# A nanobody against ribonuclease P protein, side chain by side chain

The target was the protein component of ribonuclease P from Chloroflexota: MSPIRIKKENRLRKTKEFSLVYSKGDSWVNELLVLKAMPNGIQGVTRFGFSVGKRAGNAVVRNTIKRRTREAVRHIPIVDGWDLVFIAKSRANKAKYNQLLSSVHNLLEKASLLNTGTTSQE

The starting binder was a nanobody of 124 residues: QVQLVESGGGLVQPGGSLRLSCAASGFTSNIRFVAWFRQAPGKEREGVSWLYLRNGITTYVDSVKDRFTISRHNANNTVYLQMNMLKPEDTAIYYCAAIEKGRSSFSAESVSYWGQGTQVTVSS

Residues are numbered sequentially along each chain, without an antibody numbering scheme. Every structure and binding outcome here was computed, and none was measured.

The site centered on the target's strand residues P39 and W82, with the acidic D26 nearby. Around them lay a loop from N40 to Q43, another from V79 to G81, and the end of a helix near A111 and S112. The nanobody met this surface with all three of its binding loops, CDR1, CDR2 and CDR3. Each round changed the best design so far and was judged against it.

## Around the target's G41 loop

In round 1, R32→Q in CDR1 and F106→Y in CDR3 seemed to leave predicted affinity intact. The new tyrosine added hydrogen bonds to the target's backbone at N40, G41 and G81. The glutamine, however, only grazed the target, where arginine had rested on W82 and S112 and bonded to the backbone of A111 and S112. A gain and a loss may have canceled, and the pair was not kept.

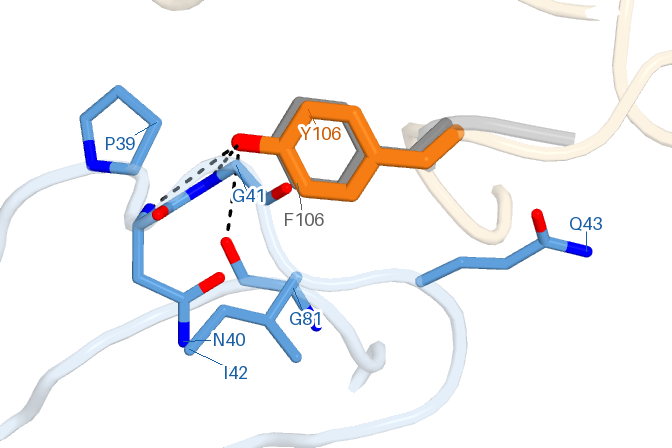
F106→Y beside the target's N40, G41 and G81, with the old side chain gray, the new one orange and target residues blue. Each close-up shows one of several predicted models, with close polar atoms joined by dashes; some don't hold up in repeat predictions, and the text doesn't count them.

With T59→Q in CDR2 and K101→N in CDR3 applied in round 2, predicted binding was maintained. Binder position 59 still lay against the target's G41, and position 101 against its S112. These polar replacements appeared to do much the same job as the originals, and the starting design stayed.

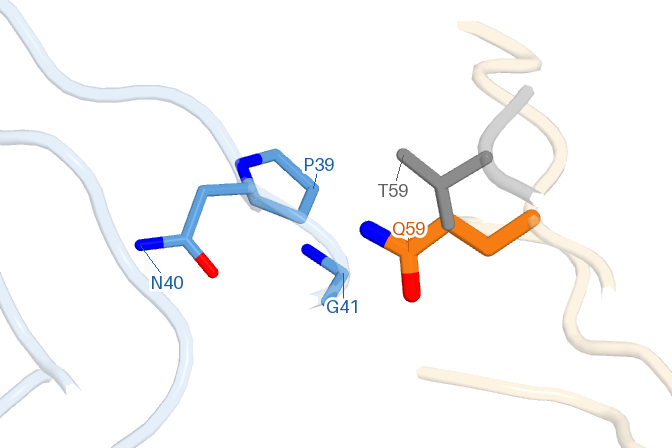
T59→Q near the target's P39, N40 and G41.

When round 3 applied F106→Y alone, predicted binding went up. Tyrosine kept phenylalanine's contacts with the target's G41, Q43 and G81, added I42, and again bonded to the backbone of N40, G41 and G81. Glycine leaves its backbone accessible, which may suit a ring tipped with a hydroxyl. The change was kept, and the result implied that R32→Q had been a cost in round 1.

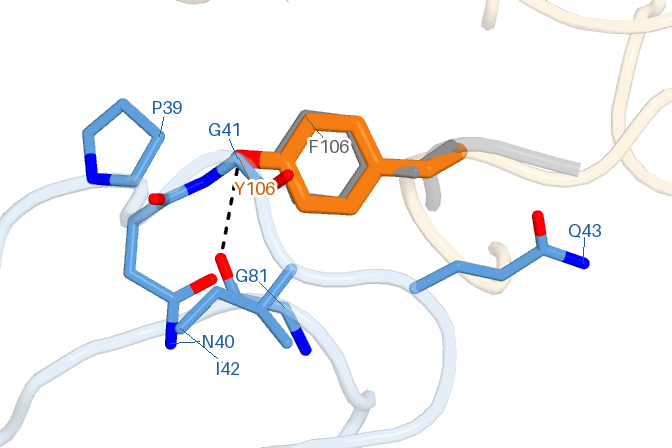
F106→Y among the target's G41, I42, Q43 and G81.

Round 4 set a variant with N30→Y in CDR1 and S107→Y in CDR3 against the best design so far, and its computed binding was indistinguishable. Neither residue at binder position 30 made lasting contact. Y107 leaned on the target's Q43, which serine had only brushed, but the binder's S105 lost its hydrogen bonds to the target's D80. Both changes were dropped.

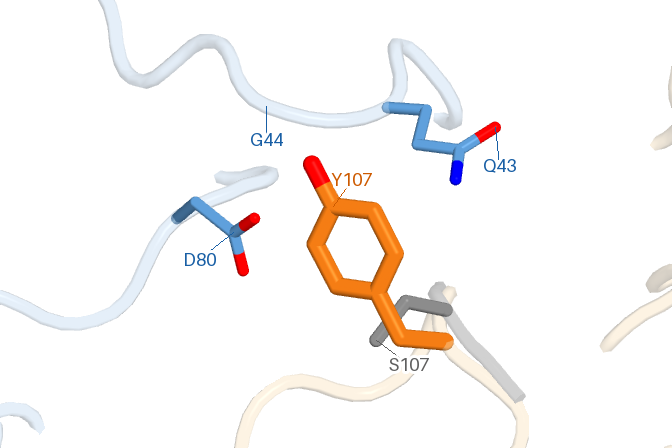
S107→Y with the target's Q43, G44 and D80.

Round 5 made K101→H and Y106→S, and the prediction was that binding would be compromised. Histidine preserved the contact with the target's S112. Serine touched the target's Q43 and bonded to D80, but gave up the tyrosine's hold on N40, G41, I42 and G81. That loss looked the likelier cause, although the changes were not tested apart. Neither was kept.

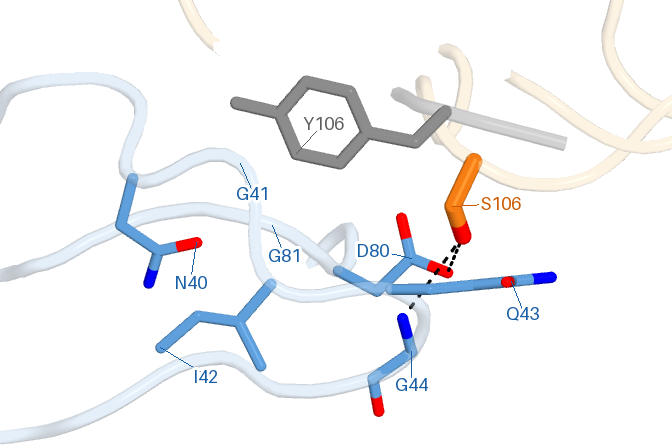
Y106→S beside the target's G41, Q43, D80 and G81.

## From the target's S112 across to its G41 loop

The round 6 variant, with I57→V in CDR2 and G102→N in CDR3, was predicted to bind more strongly. Valine stayed against the target's K24 and P39 while letting go of M38. Glycine had hardly reached the target, whereas N102 settled against S112, paired backbone to backbone with it, and bonded through its side chain to the backbone of S112 and L114. Those bonds offered a plausible explanation, but the gain belonged to the pair, and both changes were carried forward.

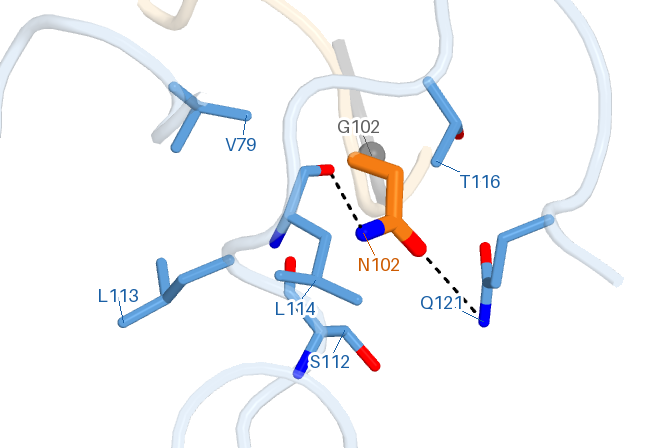
G102→N near the target's S112, L113 and L114.

In round 7, Y106→M appeared to leave modeled affinity intact. Methionine retained only the contact with the target's G41, and the binder's S105 lost hydrogen bonds to the target's D80 and W82. The contacts did not explain the tie, which cautioned against treating the tyrosine's hydrogen bonds as essential. Y106 stayed.

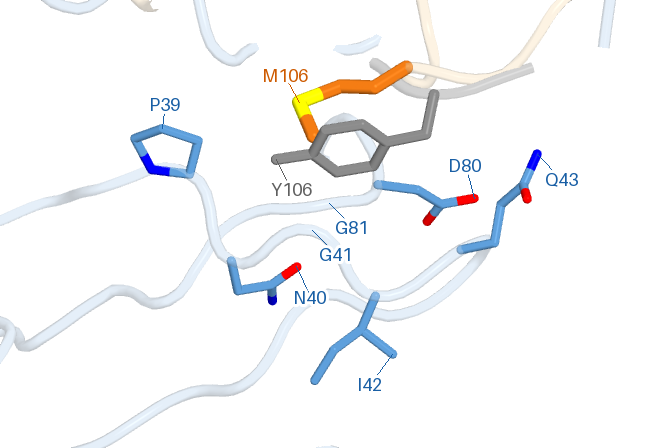
Y106→M beside the target's G41, Q43 and D80.

With R32→Y applied in round 8, computed binding was enhanced. Tyrosine kept a hydrogen bond to the target's A111 backbone and still rested on S112, though it lost arginine's contact with W82 and bond to S112. Among other gains and losses, the binder's Y52 met the target's D26, and the binder's N102 moved a side-chain bond from the target's S112 to L113. A stiff ring may fit this helix end better than flexible arginine or glutamine. The change was kept.

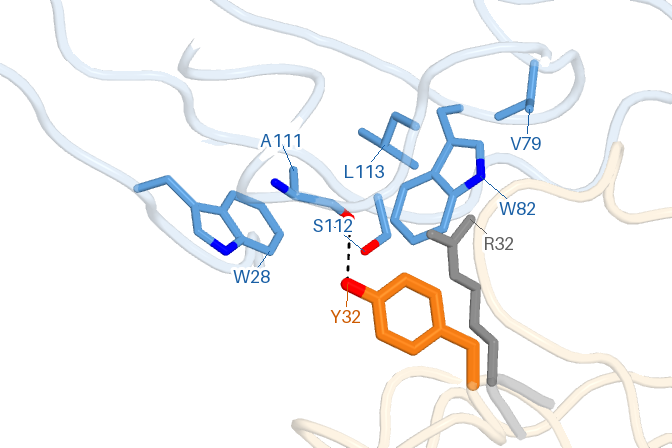
R32→Y with the target's W82, A111 and S112.

## CDR3 along the target's D80 and G41 loops

Round 9 compared S104→N with the best design so far and found predicted binding about equal. Asparagine preserved serine's hydrogen bond to the target's D80 backbone and lay more fully against that residue, while the binder's Y106 lost its bond to the target's G81. Either small polar side chain seemed acceptable, and serine remained.

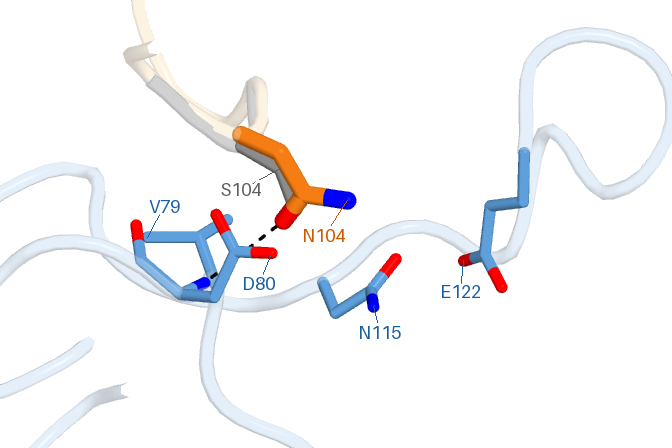
S104→N near the target's V79 and D80.

Round 10 made Y106→P, and binding was expected to be severely compromised. Proline touched only the target's Q43, and the binder's Y32 and N102 lost bonds to the target's A111 and L113, respectively. Proline lacks the reach of tyrosine or methionine and restricts the backbone, so it may also have distorted CDR3. It was discarded.

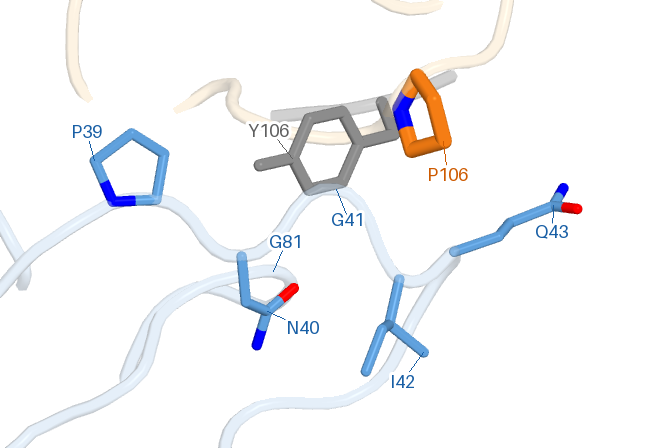
Y106→P beside the target's N40, G41, Q43 and G81.

## CDR1, CDR2 and CDR3 around the target's D26 and W82

The round 11 variant, with F33→L in CDR1 and N55→D in CDR2, was predicted to bind far less strongly. F33 had covered the target's P39 and W82, and N55 had bonded to its K24 backbone. The variant could not be placed reliably on the target, so its contacts were unknown. Losing a central aromatic ring or putting a negative charge near the target's D26 could each have hurt. Neither change was kept.

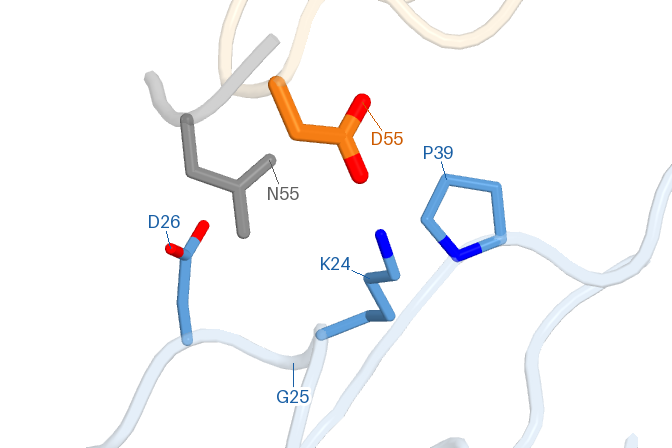
N55→D near the target's K24, G25 and D26.

In round 12, R103→I and Y106→L seemed to diminish predicted affinity sharply. The binder's R103 had only skimmed the target's V79, while Y106 had engaged the G41 loop extensively. No trustworthy arrangement of the complex emerged. Branched leucine might fit where methionine had fitted only with difficulty, but a role for position 103 could not be excluded. The pair was dropped.

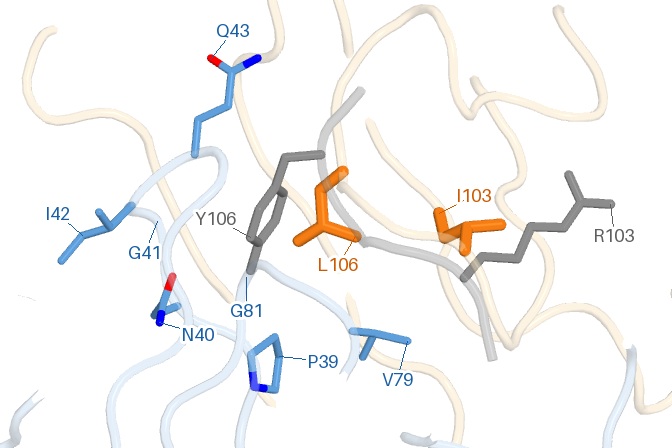
Y106→L and R103→I with the target's G41, Q43, V79 and G81.

With S104→M applied in round 13, modeled binding was greatly reduced. Methionine traded the hydrogen bond to the target's D80 backbone for contact with V79 and W82. Farther away, the binder's Y32 lost its bond to the target's A111, and the binder's Y52 lost hold of the target's D26. Since asparagine had been tolerated, a long nonpolar chain here probably pushed the interface out of alignment. Serine stayed.

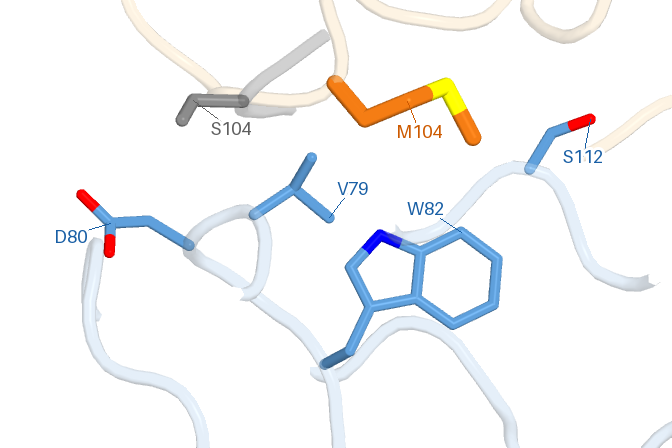
S104→M among the target's V79, D80 and W82.

When round 14 applied R54→W in CDR2 and S105→L in CDR3, predicted binding fell steeply. R54 had formed a salt bridge with the target's D26, while S105 had paired with its D80 backbone and bonded to W82. The modeled complex was too uncertain to show new contacts. Tryptophan cannot make a salt bridge, and leucine may have crowded the target's W82, so either could have been responsible. Both were discarded.

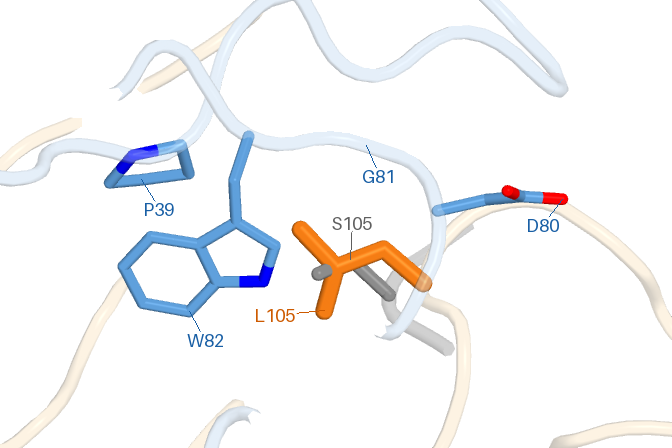
S105→L beside the target's P39, D80, G81 and W82.

Round 15 set N55→K with S105→V against the best design so far, and computed binding was superior. Lysine exchanged a bond to the target's K24 backbone for contact with G25 and D26, bringing positive charge near that acid, though no salt bridge appeared. Valine kept the backbone pairing with the target's D80 and laid a compact nonpolar group on W82 in place of serine's hydrogen bond. The binder's Y32 also reached that tryptophan. Either change may have helped, and both were carried forward.

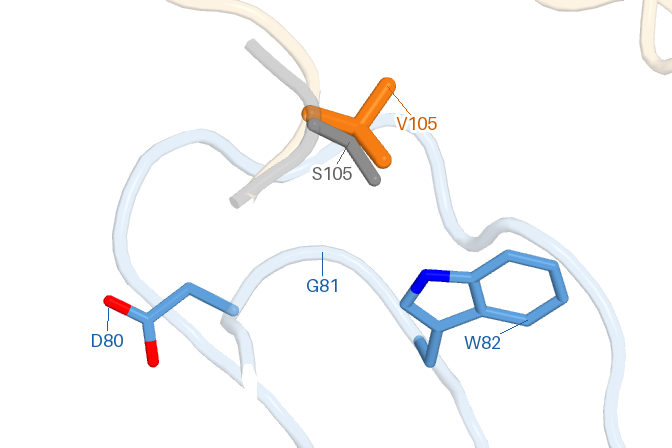
S105→V beside the target's D80, G81 and W82.

## The target's stretch from M38 to Q43

Round 16 made V57→R and Y106→E, and the prediction was that binding would suffer badly. Arginine met the target's M38 instead of P39. Glutamate lay against the target's Q43 and G44, without the tyrosine's bonds to N40 and G41. Charged groups may be poor matches for these largely uncharged patches, though their separate costs were unknown. Neither was kept.

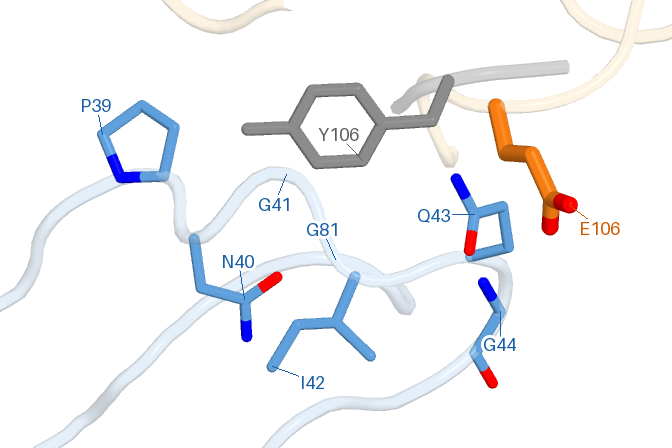
Y106→E with the target's N40, G41, Q43 and G44.

The round 17 variant, with V57→T and R103→Y, was expected to bind much less strongly. Threonine still sat on the target's P39, and position 103 merely swapped a glancing contact with the target's V79 for one with N115. These local contacts did not explain so large a drop. Elsewhere, the binder's Y32 lost its links to the target's W82 and A111, hinting at a wider shift. The pair was dropped.

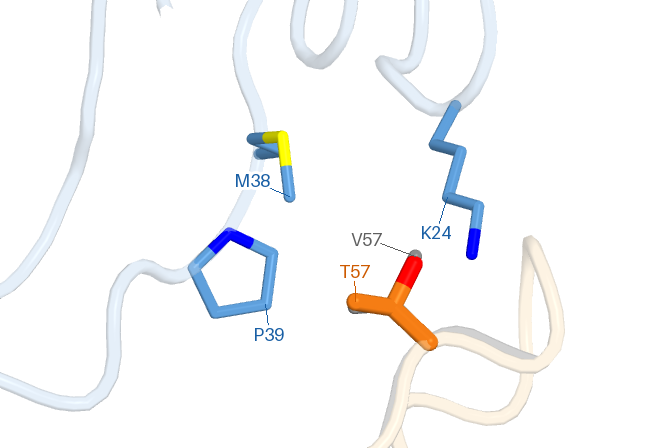
V57→T near the target's K24, M38 and P39.

In round 18, S107→P seemed to leave predicted affinity unchanged. Proline drew back from the target's Q43, while the binder's T59 and V105 picked up contacts with the target's P39 and G81, respectively. Position 107 thus appeared to tolerate a residue that its neighbor at 106 had not. Serine was retained.

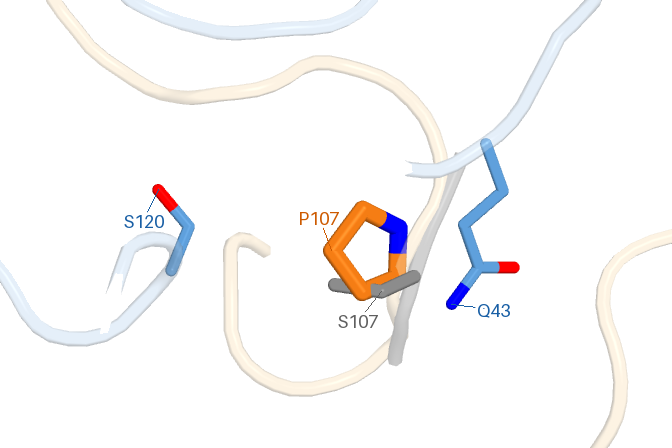
S107→P with the target's Q43 and S120.

## The whole interface

The best design overall came from round 15: QVQLVESGGGLVQPGGSLRLSCAASGFTSNIYFVAWFRQAPGKEREGVSWLYLRKGVTTYVDSVKDRFTISRHNANNTVYLQMNMLKPEDTAIYYCAAIEKNRSVYSAESVSYWGQGTQVTVSS

It carried R32→Y, N55→K, I57→V, G102→N, S105→V and F106→Y. Its predicted binding was far better than that of the start, and its interface was modeled with confidence.

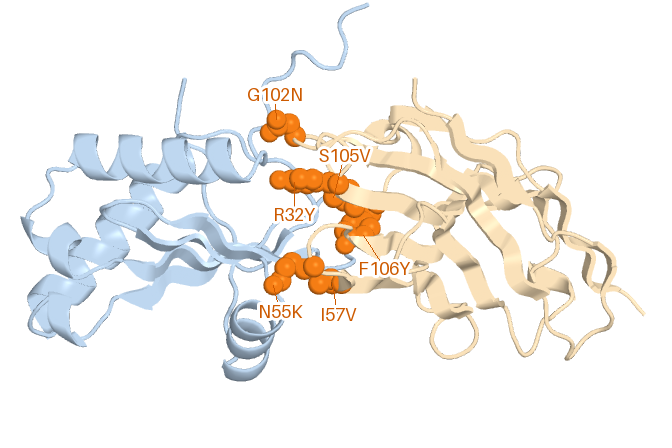
The final complex, with the target pale blue, the binder pale orange and side chains that differ from the start as orange spheres.

The predictions favored an aromatic center surrounded by hydrogen bonds to the target's backbone. The binder's F33 and Y52 covered the target's P39 and W82, flanked by compact valines at 57 and 105. Tyrosines at binder positions 32 and 106 were the gains shown by single changes, one at the target's A111 helix end and the other in its G41 loop, where methionine also served.

In CDR3, the predictions favored a small polar residue at 104 to bond with the target's D80 backbone, and asparagine at 102 to reach its backbone from S112 to L114. In CDR2, they favored positive side chains at 54 and 55 beside the target's D26. The preferences at binder positions 33, 54, 55, 57, 102 and 105 rested on paired changes and were less certain, and Y52 was never varied.

The clearest things to avoid in the binder were proline at 106 and a long nonpolar side chain at 104. Paired changes also argued for caution with serine, leucine or glutamate at 106, an acid at 55, polar or charged residues at 57, and the loss of F33, R54 or even the lightly engaged R103.